The target is nuclear transport factor 2 from Acytosteliaceae, possibly a single domain of the full protein. Its sequence is: MSADQISRQFLEHYYNTFDADRKALAPLYTPQSVLTWEGKAIQGKDNIINHVSSLPFQNVKRRLNTLDYQPTSNGLMIMATGDLSIDGGNPMKFTHIFHLVNNAGAFNLMNEFLRLNLE

The site spans strands, loops and part of a helix, with hydrophobic side chains lying among charged ones. The binder is a nanobody, numbered sequentially along its chain rather than by an antibody scheme, and it starts as: QVQLQESGGGLVQAGGSLRLSCAASGNISSVKLRGWYRQAPGKEREFVAGIGRRSTEYADSVKGRFTISRDNAKNTVYLQMNSLKPEDTAVYYCAAFDAEYRRWYWGQGTQVTVSS

Predicted structure:
Amino acid sequence: MSADQISRQFLEHYYNTFDADRKALAPLYTPQSVLTWEGKAIQGKDNIINHVSSLPFQNVKRRLNTLDYQPTSNGLMIMATGDLSIDGGNPMKFTHIFHLVNNAGAFNLMNEFLRLNLE
Amino acid sequence: QVQLQESGGGLVQAGGSLRLSCAASGNISSVKLRGWYRQAPGKEREFVAGIGRRSTEYADSVKGRFTISRDNAKNTVYLQMNSLKPEDTAVYYCAAFDAEYRRWYWGQGTQVTVSS
């Protein structure tokens, strides 16, 4: 699969899983994974899953506007931008960055940034 | 968590003015967006005005007539409503968005009625 195909399939999987059952993201993460969420670094699979599973919102409307990616020596960097509406609120711009690393034929999400553009 | 209390609603003639206030209490440390929504009878709740750290935003229907502002010392957001029209009649809800938890908080609403 091309880097383009991998990036698009990963985002589809990630967002479908996030919206349906966030705890099911757990296989993507490792004890070394870091999620920076709204500027707060959350370190490790268990902490990351506890954070995302505690989020109270029920409805998300998401529009992907741009997708960029770069192969790395053993993985893939992905940058997505778009609009996000939470529980019927006004759309907000977001930037979501993923660093996937190939580990024995499976991708792990090692570094991740998610930021709403509210500053 | 976050509690919001609106005040300032009432009955006013078309062309008149009202000022709504929204006091916030509780832990507002990750609240990044405050604002106003309104709901007229039989309609969906709609965005009116929002205020972020360095920005303001208005619905097209209120631009030039309404002004959002805040007083950080009082944790209070205001909506100055000028040149009111009967179409502005609605329950006005203040809103706060906690960006860390992706959560909206809402006040109980205050009625604004604009007579023709």
């Amino acid at each position: 699969m091309s880097a383009d195909q991998i990036s698009r399939q990963f985002l589809e999987h990630y967002y479908n899983t996030f919206d349906a059952d966030r705890k099911a993201l757990a296989p993507l993460y490792t004890p070394q994974s870091v999620l920076t969420w709204e500027g707060k670094a959350i370190q490790g699979k268990d902490n990351i899953i506890n954070h995302v599973s505690s989020l109270p919102f029920q409805n998300v409307k998401r529009r992907l506007n741009t997708l960029d990616y770069q192969p790395t020596s053993n993985g893939l960097m992905i940058m997505a931008t778009g609009d996000l509406s939470i529980d019927g609120g006004n759309p907000m711009k977001f930037t979501h960055i993923f660093h996937l690393v190939n580990n024995a034929g499976a991708f792990n999400l090692m570094n991740e940034f998610l930021r709403l553009n509210l500053e | 968590q976050v509690q919001l209390q609106e005040s300032g609603g009432g009955l006013v003639q078309a062309g008149g003015s009202l000022r709504l206030s929204c006091a916030a209490s509780g832990n507002i440390s990750s609240v990044k967006l405050r604002g106003w929504y309104r709901q007229a009878p039989g309609k969906e709740r709609e965005f009116v005005a929002g205020i972020g750290r360095r920005s303001t935003e208005y619905a097209d229907s209120v631009k030039g007539r309404f002004t959002i502002s805040r007083d950080n010392a009082k944790n209070t957001v205001y909506l100055q409503m000028n040149s009111l029209k009967p179409e502005d009649t609605a329950v006005y809800y203040c809103a706060a968005f906690d960006a860390e938890y992706r959560r909206w908080y809402w006040g109980q609403g205050t009625q604004v009625t604009v007579s023709s």

All structures here are computed, and every gain or loss comes from comparing predicted interfaces, with nothing measured. Each candidate adds mutations to the baseline, the best design so far, and is judged against it.

At the start, the binder's CDR3 makes most of the contacts. Its Phe97, Arg102 and Trp104 gather around target Ile86, while its Glu100 and Arg102 form salt bridges with target Lys40 and Glu38. Binder Lys32 in CDR1 and Arg53 in CDR2 pair with the target's terminal Glu119, and framework residues Tyr37 and Phe47 meet target Asn90.

The first candidate, R103P in CDR3, is a large predicted loss. Binder Arg103 rests against target Pro56, but with proline there the nanobody cannot be placed reliably. Proline restricts the backbone and removes its amide hydrogen, so it may distort the loop that presents the neighbouring contact residues.

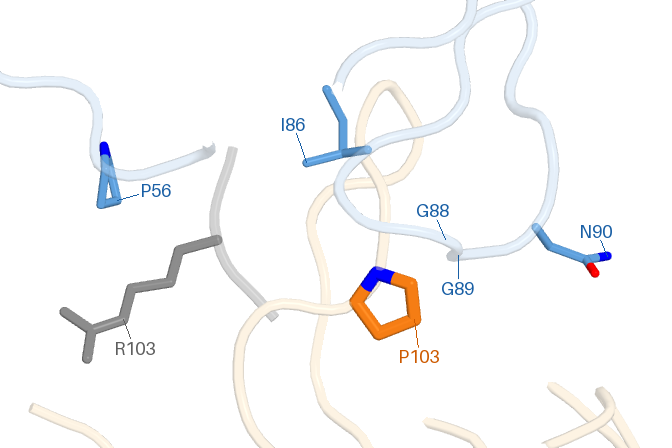
R103P, laid onto the earlier design's pose near target Pro56, Ile86 and Asn90, with the old side chain gray, the new one orange and target residues blue. In every panel, a dashed line is a polar contact in that particular model; the text counts only contacts that most of the models share.

Combining E57Q in CDR2 with E100M in CDR3 gives a predicted gain. Binder residue 57 only grazes target Asn90 in either form. Met100 keeps the backbone hydrogen bond to target Trp37 and lies against target Lys40, replacing glutamate's salt bridge, while binder Arg53 settles against target Glu119. Methionine plausibly suits the hydrocarbon stem of the lysine, though neither mutation can be credited alone. Both enter the baseline.

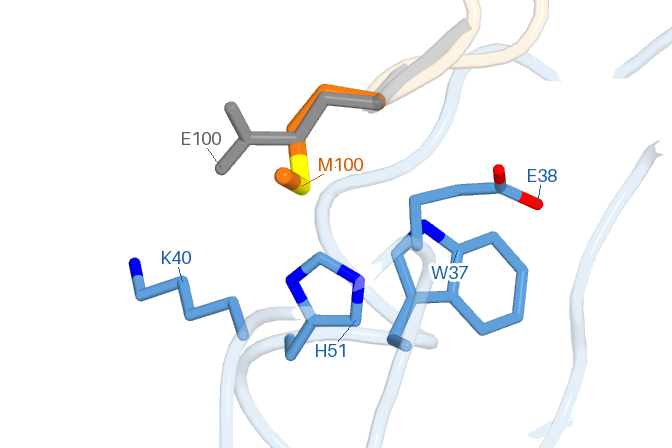
E100M beside target Trp37, Glu38, Lys40 and His51.

R102G in CDR3 produces a large predicted loss. Binder Arg102 lies against target Trp37, Glu38, Ile86 and Leu116 and pairs with the glutamate, whereas glycine makes only faint contact. Binder Lys32 takes over the salt bridge, but binder Phe97 slips off target Leu118. Removing the side chain probably leaves a hydrophobic hollow empty and loosens the loop.

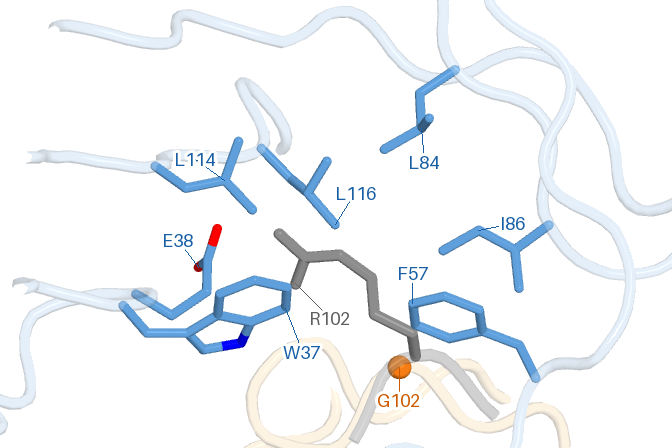
R102G among target Trp37, Glu38, Phe57, Ile86 and Leu116.

With R53K in CDR2, the prediction is essentially unchanged. Lysine lies against target Glu119 as arginine does, and binder Arg54 also moves against that residue. Either long, positive side chain seems to suit this acidic chain end, and the baseline keeps Arg53.

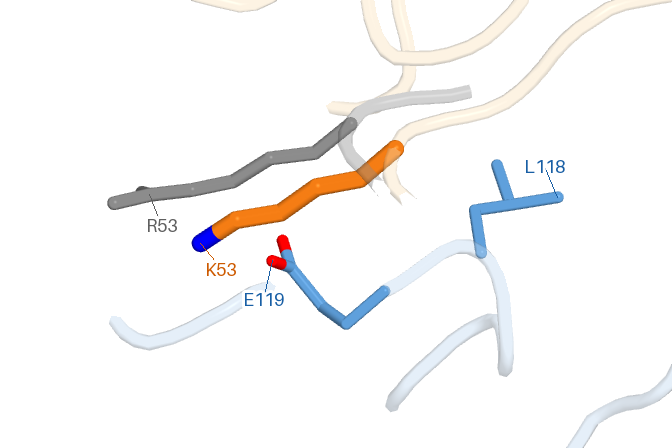
R53K near target Leu118 and Glu119.

The CDR2 pair R54W and S55A comes out as a predicted loss. Tryptophan makes fuller contact with target Glu119 than binder Arg54 does, while alanine gives up the slight contact that binder Ser55 has with it. These small shifts do not explain the result, and the cost cannot be assigned to either mutation.

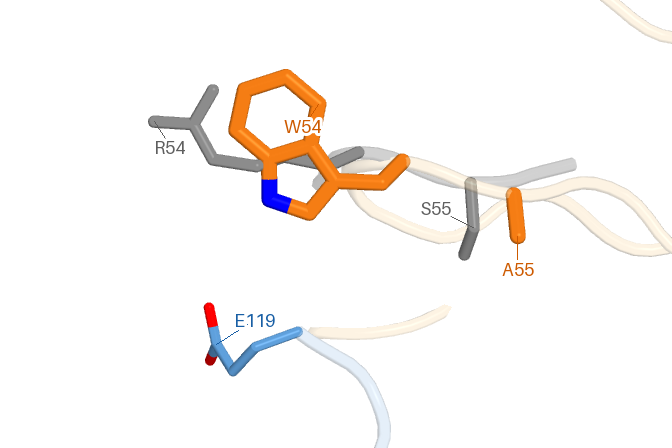
R54W and S55A beside target Glu119.

R102L brings a predicted gain and joins the baseline. Leucine gives up arginine's contacts with target Glu38 and Leu116, sitting instead among target Trp37, Phe57 and Ile86. Binder Lys32 now pairs with Glu38, although this puts it near the like charge of target Arg115. Binder Ala99 gains a backbone hydrogen bond to Trp37, and binder Phe97 leaves target Leu118. The likely lesson is that this hollow prefers a well-fitted nonpolar side chain to a charged one, even one that makes a salt bridge.

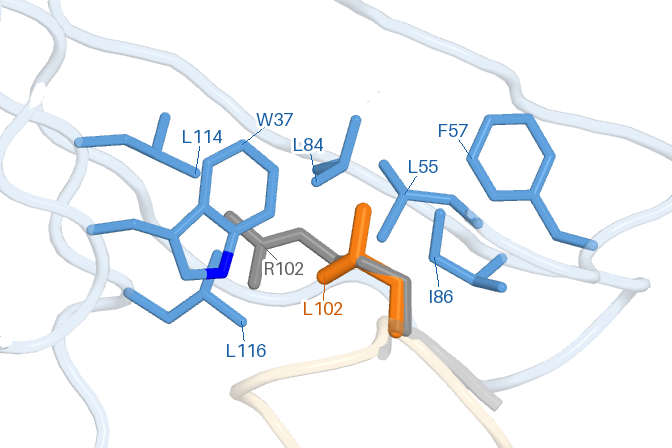
R102L among target Trp37, Leu55, Phe57, Ile86 and Leu116.

R54Y makes no appreciable difference to the prediction. In the current baseline, binder Arg54 lies against target Glu119, and tyrosine does the same. A positive charge appears unnecessary at this position, and the mutation is not kept.

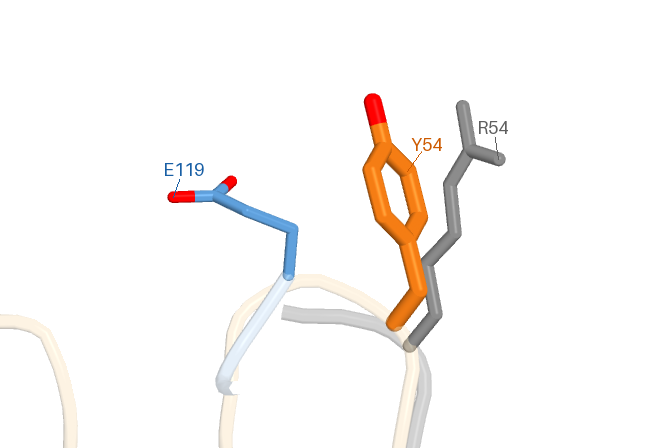
R54Y next to target Glu119.

Together, F97I and A99T in CDR3 cause a large predicted loss. Binder Phe97 spans target Ile86, Met92 and Leu116, of which isoleucine retains only Met92. Thr99 keeps alanine's contacts with target Trp37 and Glu38 and adds Leu116, while binder Lys32 loses its salt bridges to target Glu38 and Glu119. Poorer coverage of the hydrophobic patch is a plausible cause, but this candidate cannot separate the two mutations.

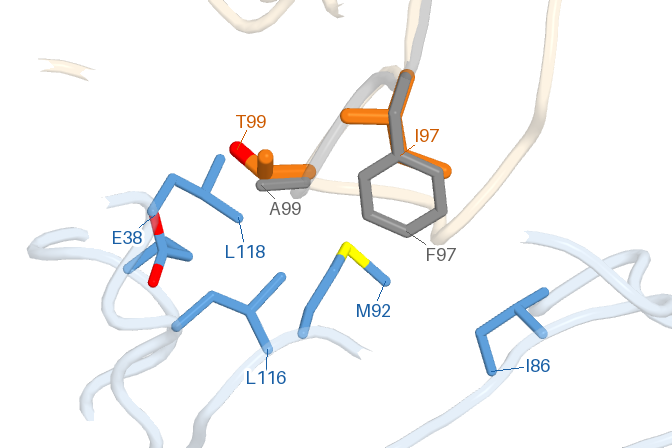
F97I and A99T with target Glu38, Ile86, Met92, Leu116 and Leu118.

For F97V, the result is a large predicted loss, and the binder has no dependable placement. Valine is hydrophobic but probably too short to reach across target Ile86, Met92 and Leu116 as the binder's phenyl ring does.

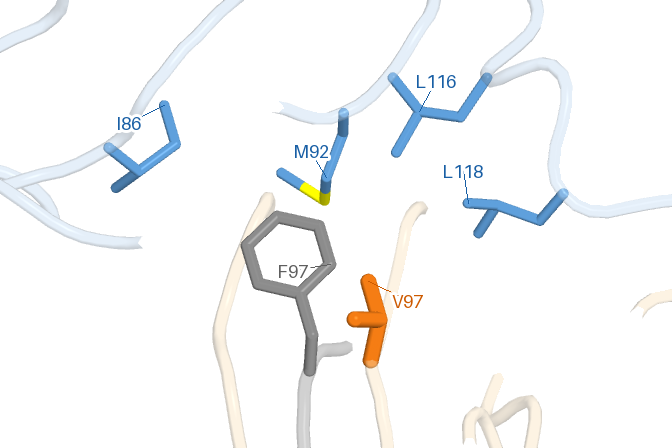
F97V facing target Ile86, Met92, Leu116 and Leu118.

F97Y also leads to a large predicted loss, with the binding orientation too uncertain to read contacts from. Tyrosine preserves the ring and adds only a hydroxyl. That group may crowd the nonpolar patch or be buried without a hydrogen-bond partner, which suggests that both size and polarity matter here.

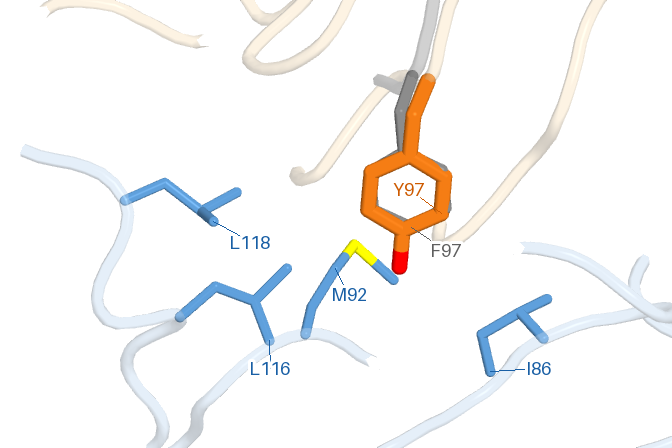
F97Y near target Ile86, Met92, Leu116 and Leu118.

The prediction holds level with R54N, so the baseline stands. Asparagine meets target Glu119 just as arginine and tyrosine do. Since such different side chains are interchangeable, binder position 54 probably sits at a permissive edge of the interface.

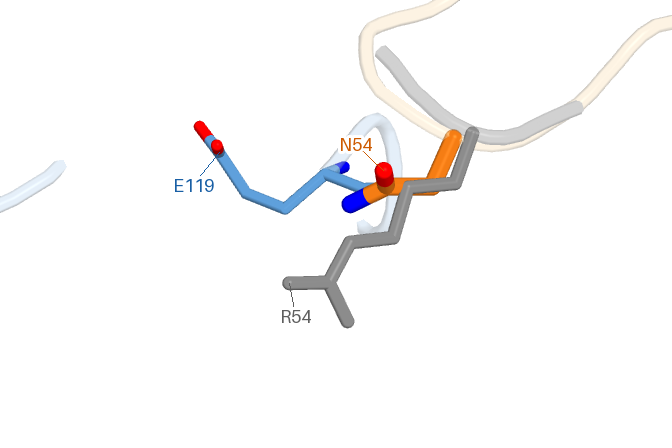
R54N alongside target Glu119.

L102K results in a large predicted loss. Lysine keeps leucine's contacts with target Trp37, Phe57 and Ile86, adds Leu116 and forms a salt bridge with Glu38. Binder Phe97 regains target Leu118, but binder Lys32 loses its pairing with Glu38 and binder Ala99 its backbone bond to Trp37. Burying a charge probably costs more than the added contacts return. Arginine seems less costly here, perhaps because its charge is spread over a flat group that lies more comfortably against nonpolar surfaces.

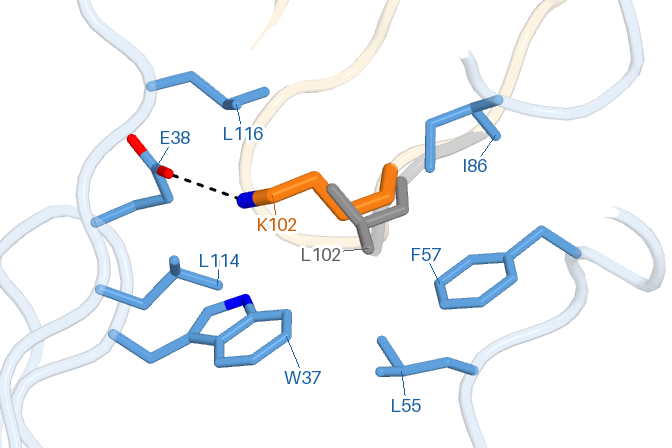
L102K among target Trp37, Glu38, Phe57, Ile86 and Leu116.

Pairing F97H with L102V yields a large predicted loss. Both replaced residues touch target Ile86 in the baseline, and without them the complex has no trustworthy arrangement. Histidine is more polar than phenylalanine and valine is shorter than leucine, so either could weaken the hydrophobic centre.

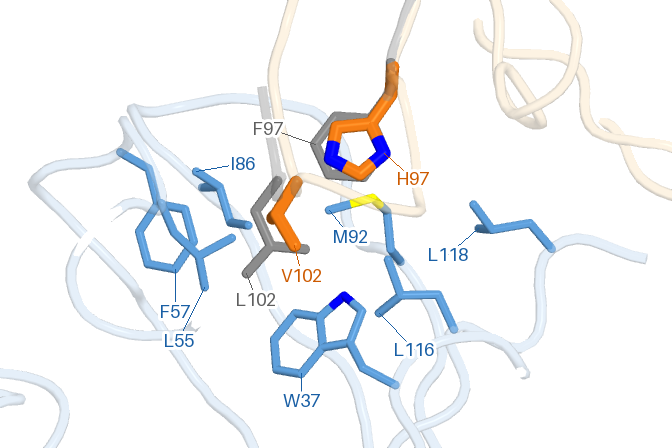
F97H and L102V with target Trp37, Phe57, Ile86, Met92 and Leu116.

On its own, L102V is a large predicted loss. Valine still touches target Trp37, Phe57 and Ile86 and adds Leu55, so its own contacts do not account for the drop. Elsewhere, binder Met100 comes away from target His51 and binder Lys32 from target Glu38, while binder Phe97 regains target Leu118. A shorter side chain that branches next to the backbone may reach the hollow only by shifting the loop.

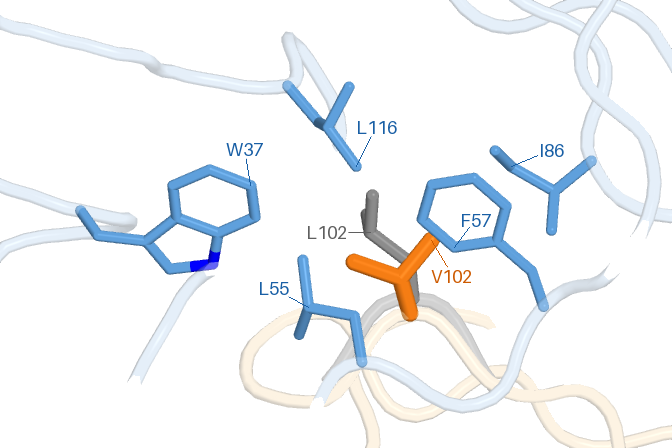
L102V among target Trp37, Leu55, Phe57, Ile86 and Leu116.

Y101F in CDR3 has a neutral predicted effect and is not adopted. Both rings merely brush target Leu55 and Pro56, so the hydroxyl of binder Tyr101 appears to contribute little.

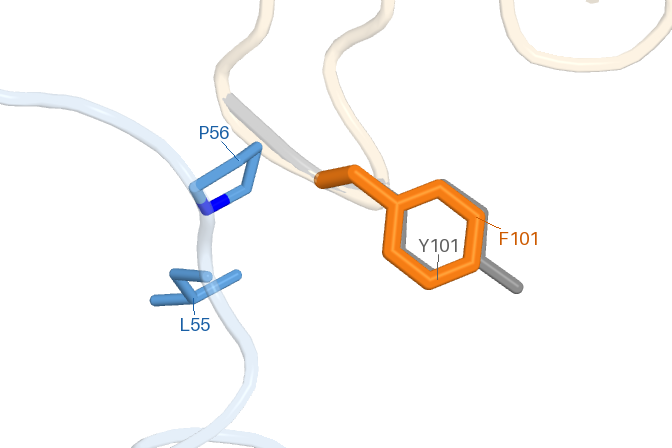
Y101F near target Leu55 and Pro56.

A99T alone delivers a predicted gain and is carried forward. Threonine preserves the backbone hydrogen bond to target Trp37 and the contact with Glu38, then adds a hydrogen bond to Glu38 and a contact with Leu116. With both a hydroxyl and a methyl, it seems well matched to this border between acidic and nonpolar surfaces. Binder Lys32 loses its salt bridge to Glu38 and its contact with target Leu118, but also moves clear of target Arg115. The result points to F97I as the likely source of the loss when the two were combined.

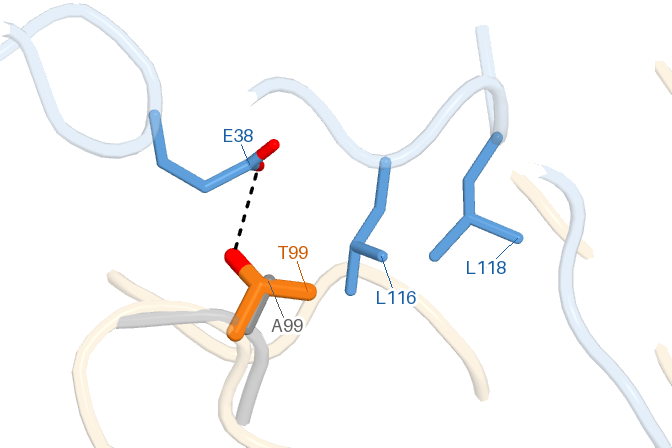
A99T beside target Glu38, Leu116 and Leu118.

S55R in CDR2 leaves the prediction where it was. Binder Ser55 only skims target Leu118 and Glu119, whereas arginine lies against Glu119 without forming a salt bridge. More contact at this probably exposed chain end brings no evident benefit, and serine stays.

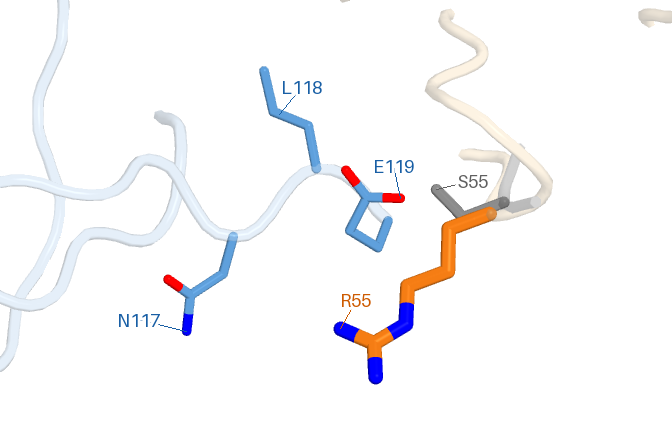
S55R near target Asn117, Leu118 and Glu119.

L102V with W104H, both in CDR3, amounts to a large predicted loss. Valine again adds target Leu55 to leucine's contacts. Histidine still touches target Ile86 but lacks tryptophan's hydrogen bond to that residue's backbone and its contact with target Gly89. Binder Met100 also loses a backbone bond to target His51, and binder Tyr101 leaves that residue. Because L102V was already very costly alone, the share due to W104H is unknown.

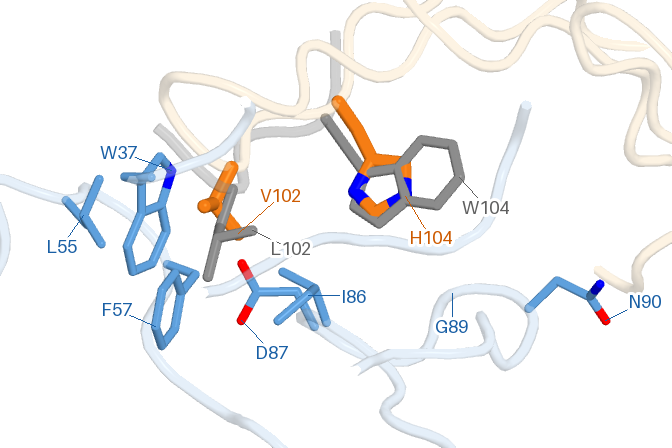
L102V and W104H with target Trp37, Phe57, Ile86, Gly89 and Asn90.

G52Y in CDR2 registers as neither a predicted gain nor a loss, and is not kept. Tyrosine covers target Leu118 and Glu119, where glycine only approaches Leu118. Binder Ser55 gains contact with Glu119, and binder Lys32 returns to target Glu38 and Arg115. In exchange, binder Arg53 loses its backbone bond to Leu118, binder Gln57 its hydrogen bond to target Asn90, and binder Tyr101 its contact with target His51. The added bulk seems to trade one set of contacts for another.

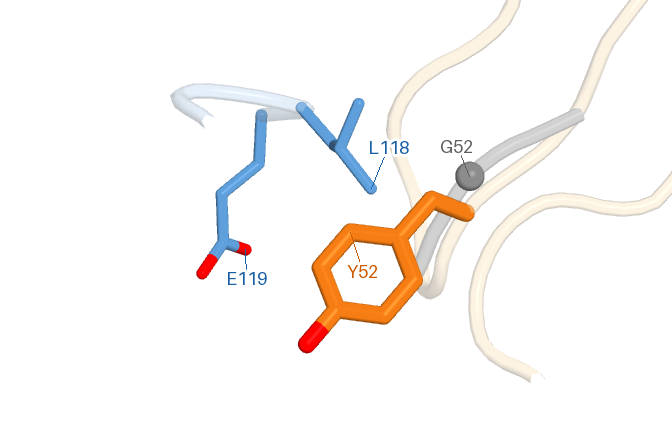
G52Y beside target Leu118 and Glu119.

The best design carries E57Q, A99T, E100M and R102L. It has a confidently modelled interface and represents a large predicted gain over the start. Its sequence is: QVQLQESGGGLVQAGGSLRLSCAASGNISSVKLRGWYRQAPGKEREFVAGIGRRSTQYADSVKGRFTISRDNAKNTVYLQMNSLKPEDTAVYYCAAFDTMYLRWYWGQGTQVTVSS

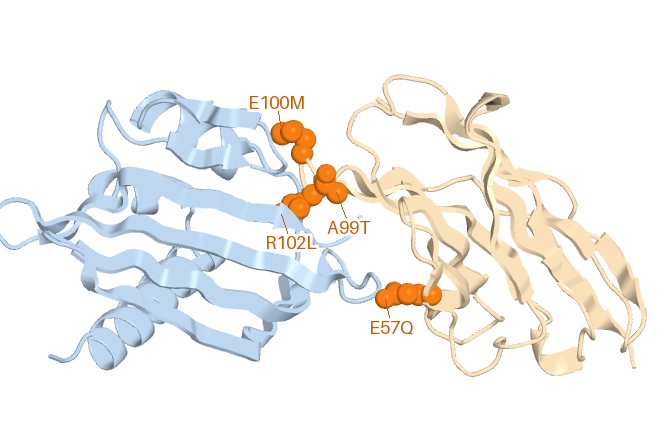
The whole final complex, with the target pale blue, the binder pale orange and the side chains that differ from the start as orange spheres.

Against this target, the predictions favor a CDR3 that fits closely around target Ile86. Binder position 97 needs phenylalanine, of the residues tried, to cover target Ile86 and Met92. Position 102 does best with leucine among target Trp37, Phe57 and Ile86. At position 99, a small hydroxyl-bearing side chain can bond to target Glu38 while touching Leu116. Methionine at 100 lies against target Trp37, Lys40 and His51, and glutamine at 57 bonds to target Asn90, though their benefit is seen only as a pair.

Binder Trp104 is worth preserving for its bond to the backbone of target Ile86. So are binder Tyr37 and Phe47 at target Asn90, and binder Leu33 against target Met92 and Leu118, although none of these is tested alone. Around target Glu119 the predictions are more tolerant: arginine or lysine serves at binder position 53, and single mutations at 52, 54 and 55 change little, though R54W with S55A is unfavorable.

The predictions argue against smaller or more polar residues at binder position 97, glycine, valine or lysine at 102, and proline at 103. They favor a close nonpolar fit and well-placed hydrogen bonds over added salt bridges or extra contact at the rim.